Biochemist: A leucine on a strand of RadB, a DNA repair and recombination protein, lies in the middle of the site this 65-residue minibinder is modelled against.

The target sequence is: MIPRLATDCKGVDELLAGGIEQGTVTLVYGEAGSGKTSLALQLSREAIKTSSDSVVLFVDTEGLSLERMEQIFGDVDQDRLLLIRPSSLDDLHQTLTKKLEQHDKISLIVVDTINAYVRLSYIKNKERSERQFLEMTSILQPLAEKGDFPVFLSAQVYEKDGEIGPYFGRSLMHLSKAIIHLEKDKAPSLRHARLKKHRSLPEEGVSDFLLTGNGLE

The starting binder is: MRDVVSLNGGAVYREPDPSADSPDGRPRIAFLVIPISALTREDIETLLRRASPVMRRFLERFLLP

Predicted complex (target, then binder):
């Protein structure tokens, strides 16, 4: 059994000793333009390439363009990718709290981003928003374990005191077994991936990659 | 280029260009953009009819009660 899903980016795969782990939740956070969505698409492409009888579930809150998706997928068939675009925190919560472990085969679940909408919903009803966020995030690690597939979460970030971190980050960091921070460099296209948490790999390892029209290189 | 099918719930998918290579000769359903809460029964039936066998099995369990 292969324990990891490769990203097909040499630097990131080396950092992760082969890719993201099957049966676990991996969290990626970083600024806009750091490569989160492109990494999610690249993982989806690789999951489809490595399985002929499974589905990738891609939850997109960020308004993914069809052109960008086609650029990264190239000639890889998209007929086993289900793209879902929720319109609210309620819709996102409803999507993620379906009993996904009852489905035949999932090779990857992507949520880009997991913390979308929560700030706006928080203003309207704090207690409900906190409950919904906890409910939809707390089921993901058990789901990944039972289904033996990776779950990939990306998260929006903010800056405080010179540090960049994800919104609702404390709960996300507790719930995720692996955490990666993507950073932009001054040089165009150059990006850094930093391993912030992992069950078996050293923390604070760093690897470089280029973010191009074809994804992470 | 084949028609883009637009559903009442805002879901969109494209049939592949017949001039493009397809490794198994089946139409590619490029993507499905849906707010799940907005899907009608007719939308679901259309998606099931157009989906590949693998995706259809998934959608039957995912979208139906």
């Amino acid at each position: 059994m292969i324990p990891r899903l490769a990203t097909d980016c040499k630097g990131v795969d080396e950092l992760l000793a082969g890719g993201i782990e099957q049966g676990t939740v991996t969290l990626v956070y970083g600024e806009a333009g750091s490569g989160k969505t492109s990494l999610a698409l690249q993982l989806s492409r690789e999951a489809i390439k490595t399985s002929s009888d499974s589905v990738v579930l891609f939850v997109d809150t960020e308004g993914l363009s069809l052109e960008r998706m086609e650029q990264i997928f190239g000639d890889v068939d998209q007929d086993r990718l289900l793209l879902i675009r929720p319109s609210s925190l309620d819709d996102l919560h409803q999507t993620l709290t379906k009993k996904l472990e009852q489905h035949d085969k999932i090779s990857l679940i992507v949520v880009d981003t997991i913390n979308a909408y929560v700030r706006l919903s928080y203003i309207k009803n704090k207690e409900r928003s906190e409950r919904q966020f906890l409910e939809m995030t707390s089921i993901l690690q058990p789901l990944a374990e039972k289904g033996d597939f990776p779950v990939f979460l990306s998260a929006q970030v903010y800056e405080k005191d010179g540090e960049i971190g994800p919104y609702f980050g404390r709960s996300l960091m507790h719930l995720s077994k692996a955490i990666i921070h993507l950073e932009k460099d001054k040089a165009p296209s150059l990006r850094h991936a930093r391993l912030k948490k992992h069950r078996s790999l050293p923390e604070e390892g760093v690897s470089d990659f280029l973010l191009t029209g074809n994804g992470l290189e | 280029m084949r028609d883009v099918v637009s559903l009442n719930g805002g879901a969109v998918y494209r049939e592949p260009d017949p001039s493009a290579d397809s490794p198994d000769g089946r139409p590619r359903i490029a993507f499905l953009v849906i707010p799940i809460s907005a899907l009608t029964r007719e939308d679901i039936e259309t998606l099931l009819r157009r989906a590949s066998p693998v995706m259809r099995r998934f959608l039957e369990r995912f979208l139906l009660p």

Structural biologist: That leucine is the target's L82. Every structure and outcome here is computed, with nothing measured at the bench.

Biochemist: V4Y in the binder would impair recognition of the target. True?

Structural biologist: Not true; predicted recognition improves. V4, in a loop, has no steady partner, whereas tyrosine reaches target L66 and hydrogen bonds to E70. A ring tipped with a hydroxyl seems to suit this mixed surface. This variant becomes the current lead.

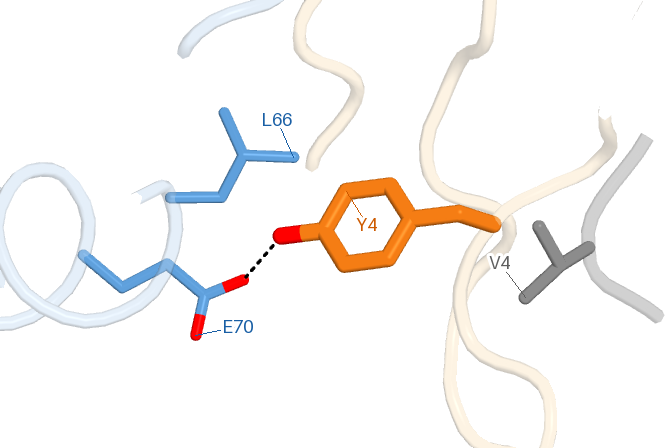
V4Y beside target L66 and E70, with the old side chain gray, the new one orange and target residues blue. In every panel, a dashed line is a polar contact in that particular model; the text follows the consensus of the predictions, so the two can differ.

Biochemist: Should I expect A30S to boost binding?

Structural biologist: No, expect a steep decline. A30, on the binder's third strand, only grazes target M69 and Q78. The serine variant cannot be placed reliably, so its contacts offer no explanation. Alanine stays.

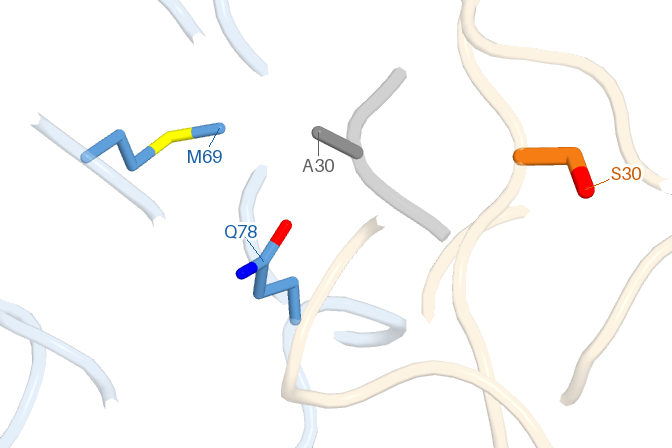
A30S laid onto the earlier pose, with target M69 and Q78.

Biochemist: Summarise the binding consequence of P35N.

Structural biologist: Enhanced binding is predicted, and N35 joins the current lead. Both residues merely brush target R85, S87 and D91. Elsewhere, binder R28, F31 and I34 gain contacts with target D79, Q78 and L82 respectively, while binder V33 loses a backbone hydrogen bond. Removing proline may let the third strand settle differently.

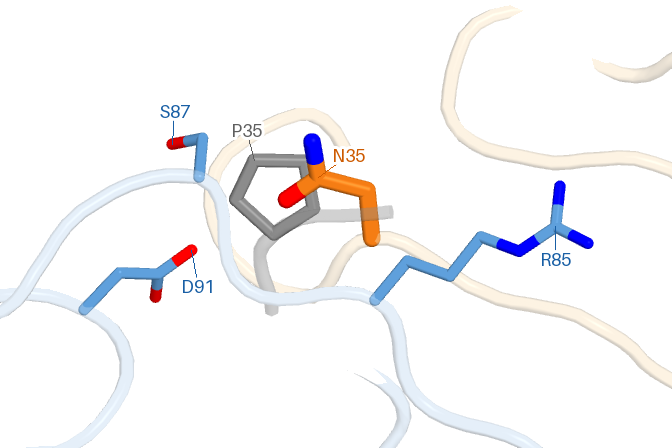
P35N near target R85, S87 and D91.

Biochemist: P16R would impair recognition. True?

Structural biologist: Not true; modelled recognition improves greatly. The loop proline makes no lasting contact, but arginine forms a salt bridge with target D79, which binder R28 gives up. Position 16 may be better placed to meet that acid. Binder F31 and F58 also pick up target L83 and L57 respectively. R16 is carried forward.

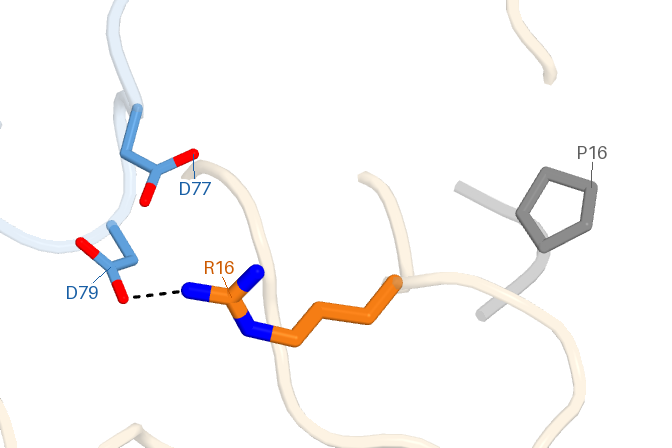
P16R with target D77 and D79, the old binder laid onto the new pose.

Biochemist: Should I expect a boost from R2K?

Structural biologist: No, expect essentially no change. Lysine in this loop still rests against target E70 but lacks arginine's salt bridge, which therefore looks dispensable. The current lead keeps R2.

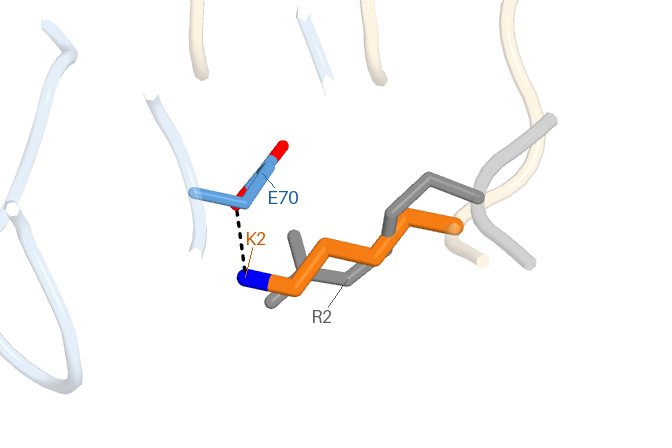
R2K beside target E70.

Biochemist: What does S52N mean for binding?

Structural biologist: Reduced binding, by prediction. The loop serine lies against target D79, whereas asparagine hydrogen bonds to its backbone, and binder M55 loses touch with target L81. The new bond may come at the expense of nearby packing, so serine remains.

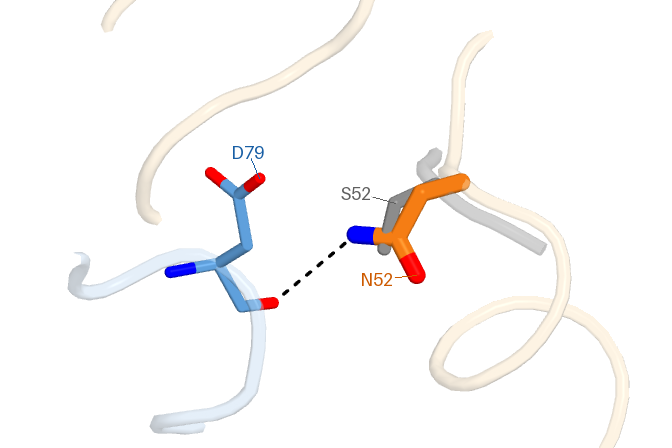
S52N beside target D79.

Biochemist: M55F would impair recognition. Is that so?

Structural biologist: Yes, computed recognition is impaired. From the second helix, either residue meets target V55, R80, L81 and L82. However, binder A30 loses its backbone bond to target D79, and binder R14 switches from target E70 to D77. The rigid ring perhaps shifts a fit that flexible methionine accommodates.

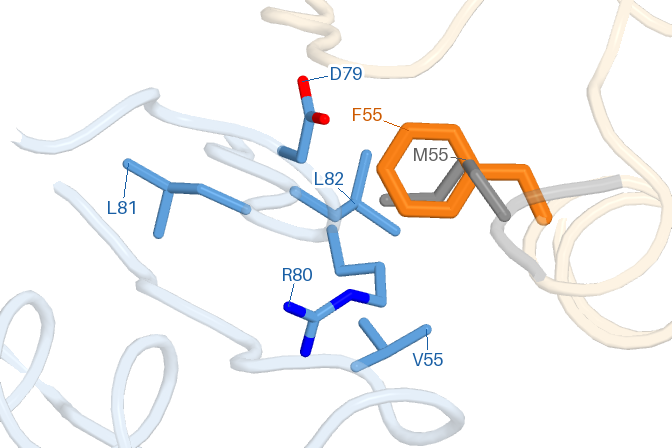
M55F among target V55, R80, L81 and L82.

Biochemist: Is F31I likely to boost binding?

Structural biologist: No, expect a large drop. On the third strand, F31 spans target L66, M69, Q78, L81 and L83, while isoleucine only skims D79, L81 and L82. The shorter, branched side chain apparently cannot fill the space between the target's helix and strand, and binder A30 and L32 lose contacts too.

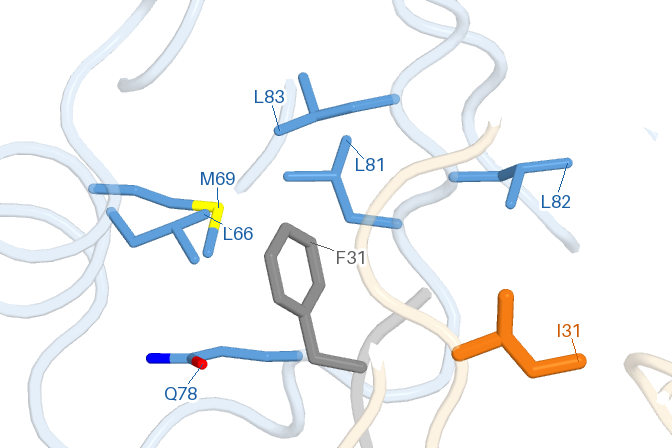
F31I among target L66, M69, Q78, L81, L82 and L83.

Biochemist: Sum up the effect of F62L.

Structural biologist: Weaker predicted binding. F62, on the second helix, nestles against target L82, I84, K98 and L100. Leucine touches K99 instead, suggesting that it takes the ring's breadth to cover this largely nonpolar patch.

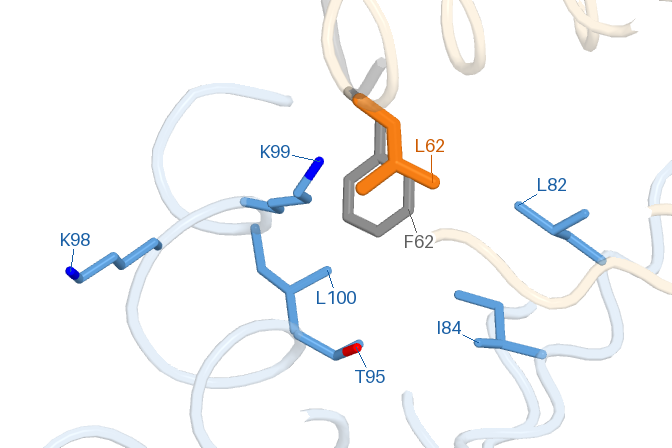
F62L with target L82, I84, K98, K99 and L100.

Biochemist: F58V would impair recognition. True?

Structural biologist: True, and the predicted loss is large. One helical turn from binder F62, F58 reaches target V55, L57, L82, L100 and I106. Valine retains only V55, probably leaving much of that hydrophobic cluster uncovered.

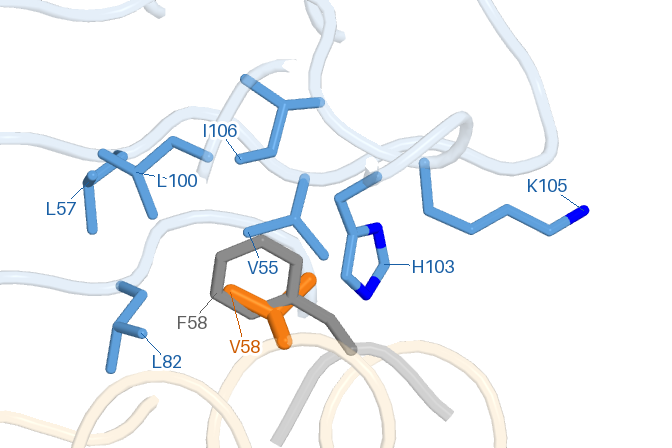
F58V with target V55, L57, L82, L100 and I106.

Biochemist: Should I expect A30L to strengthen binding?

Structural biologist: No, expect a sharp decline. Leucine keeps alanine's backbone hydrogen bond to target D79 and adds one to Q78, but neighbouring binder F31 loses target L81 and L83. Since serine also fares badly, this position seems to need a side chain both small and nonpolar.

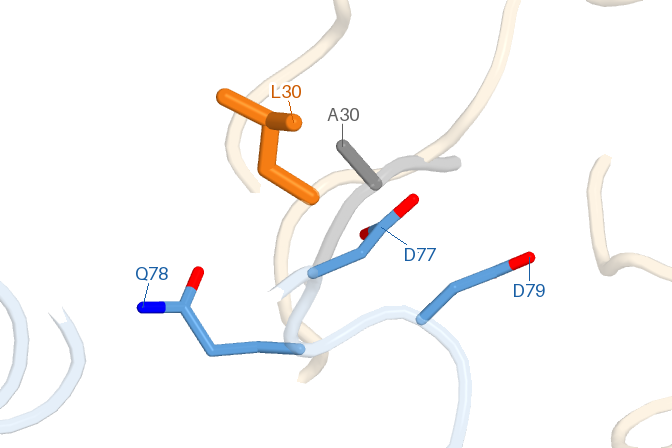
A30L near target D77, Q78 and D79.

Biochemist: Summarise what L32I does to binding.

Structural biologist: Reduced binding is predicted. Both isomers sit against target L82 from the third strand and keep the backbone bond to target L83. Binder F58 does lose target L57, so branching nearer the backbone may nudge the helix, though the evidence is thin.

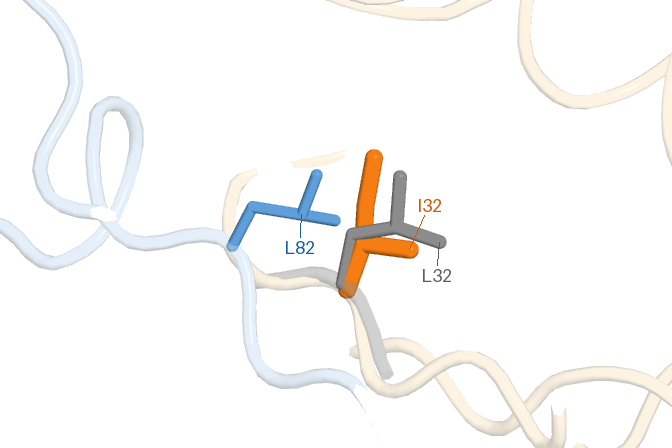
L32I beside target L82.

Biochemist: I36P would impair recognition. True?

Structural biologist: Not true; modelled recognition holds about steady. In the loop after the third strand, I36 contacts target I84, T95 and K98, and proline keeps just I84. The other contacts appear to add little, but with no gain, I36 stays.

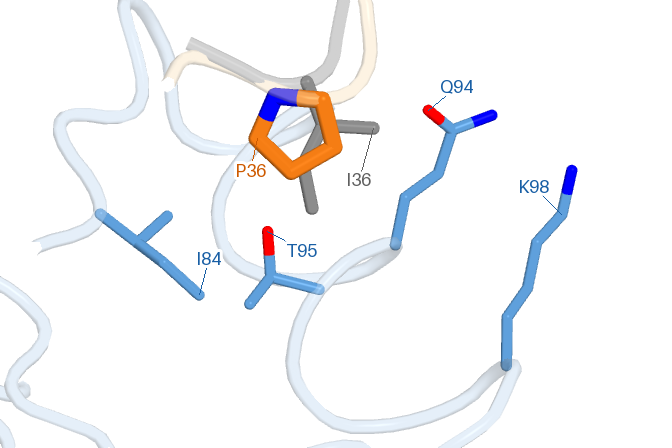
I36P with target I84, T95 and K98.

Biochemist: Would R14H boost binding?

Structural biologist: No, expect a major decline. From the second strand, R14 forms a salt bridge with target E70 and a hydrogen bond with Q78. Histidine, shorter and mostly neutral, keeps only the hydrogen bond, which points to the charge pair as the important part.

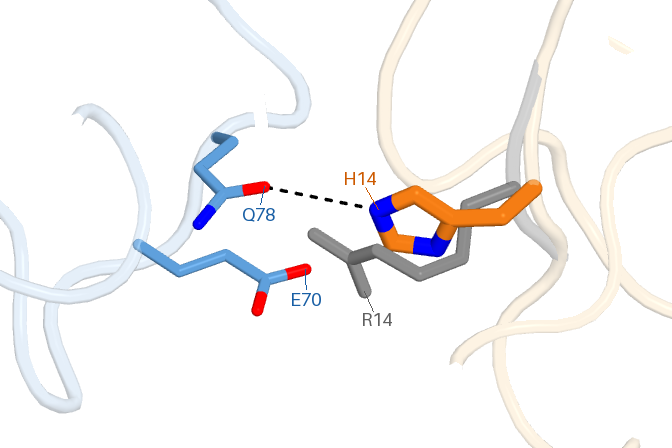
R14H with target E70 and Q78.

Biochemist: What is the binding consequence of I34W?

Structural biologist: Greatly reduced predicted binding. I34 lies over target L82 and I84 while its backbone hydrogen bonds to L83 and R85. Tryptophan just leans on R85, and binder R16 loses its bridge to target D79. The bulk probably disrupts the strand pairing and shifts the binder.

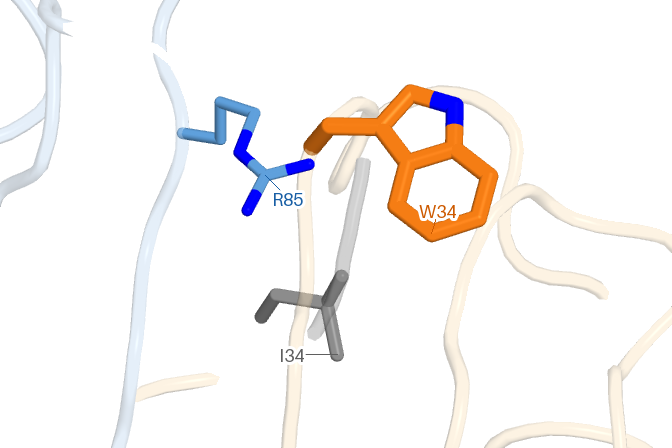
I34W with target R85, the old binder laid onto the new pose.

Biochemist: R61K would impair recognition. Is that true?

Structural biologist: No, predicted recognition is about the same. On the second helix, arginine's salt bridge to target D104 gives way to lysine resting on H103, and binder F58 and F62 gain contacts nearby. These may compensate, or the bridge may matter little. The current lead is unchanged.

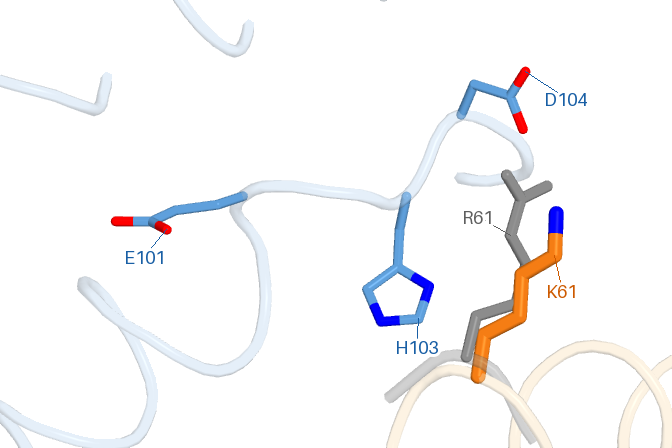
R61K near target E101, H103 and D104.

Biochemist: Should I expect Y4R to boost binding?

Structural biologist: No, expect a large decline. Arginine scarcely reaches target L66 and does not replace tyrosine's hydrogen bond to E70, despite its complementary charge. Given that valine also trails tyrosine, the ring and hydroxyl seem more useful here than charge or a small nonpolar group.

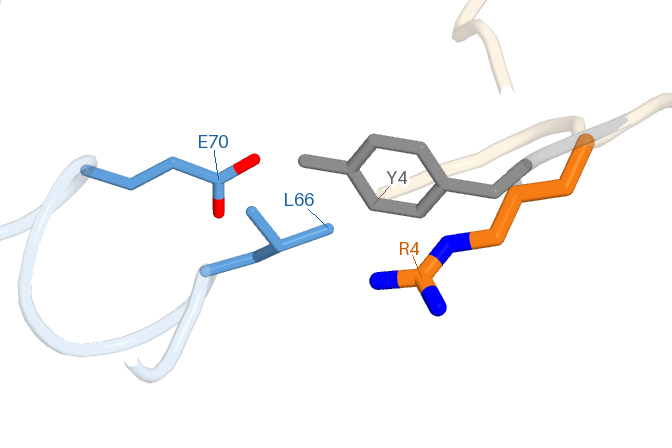
Y4R beside target L66 and E70.

Biochemist: Which variant ranks highest overall?

Structural biologist: The one combining V4Y, P35N and P16R. Its interface is confidently modelled, and its predicted binding is far better than that of the start.

Its sequence is: MRDYVSLNGGAVYRERDPSADSPDGRPRIAFLVINISALTREDIETLLRRASPVMRRFLERFLLP

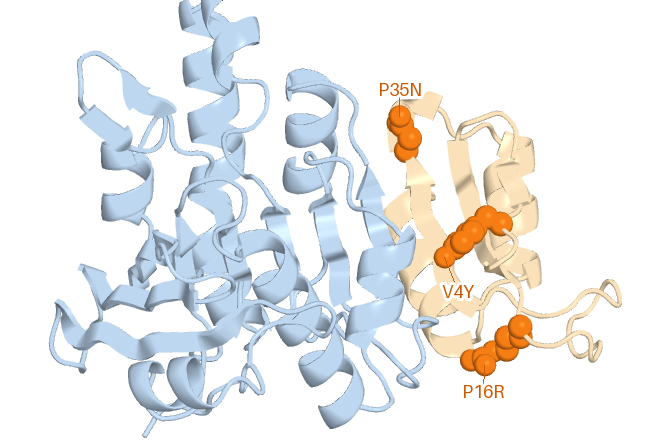
The whole final complex, with the target pale blue, the binder pale orange and the V4Y, P16R and P35N side chains as orange spheres.

Biochemist: So what does this target want from a binder?

Structural biologist: The predictions favor a strand that pairs with the target's backbone at D79, L83 and R85, carrying closely fitted nonpolar side chains: alanine at binder position 30, phenylalanine at 31, leucine at 32 and isoleucine at 34. Asparagine is preferred to proline at 35. Alongside, the binder's helix covers the patch around target L82 with flexible M55 and aromatic F58 and F62.

Around that core, they favor arginines at binder positions 14 and 16 to meet target E70 and D79, and tyrosine at 4 to span target L66 and E70. Binder positions 2 and 61 tolerate lysine, and 36 tolerates proline.

They disfavor shrinking the binder's interface phenylalanines, adding bulk at 30, 34, 52 or 55, and giving up the charge at 14 or the tyrosine at 4. An added hydrogen bond, as in S52N or A30L, does not appear to repay the packing lost around it.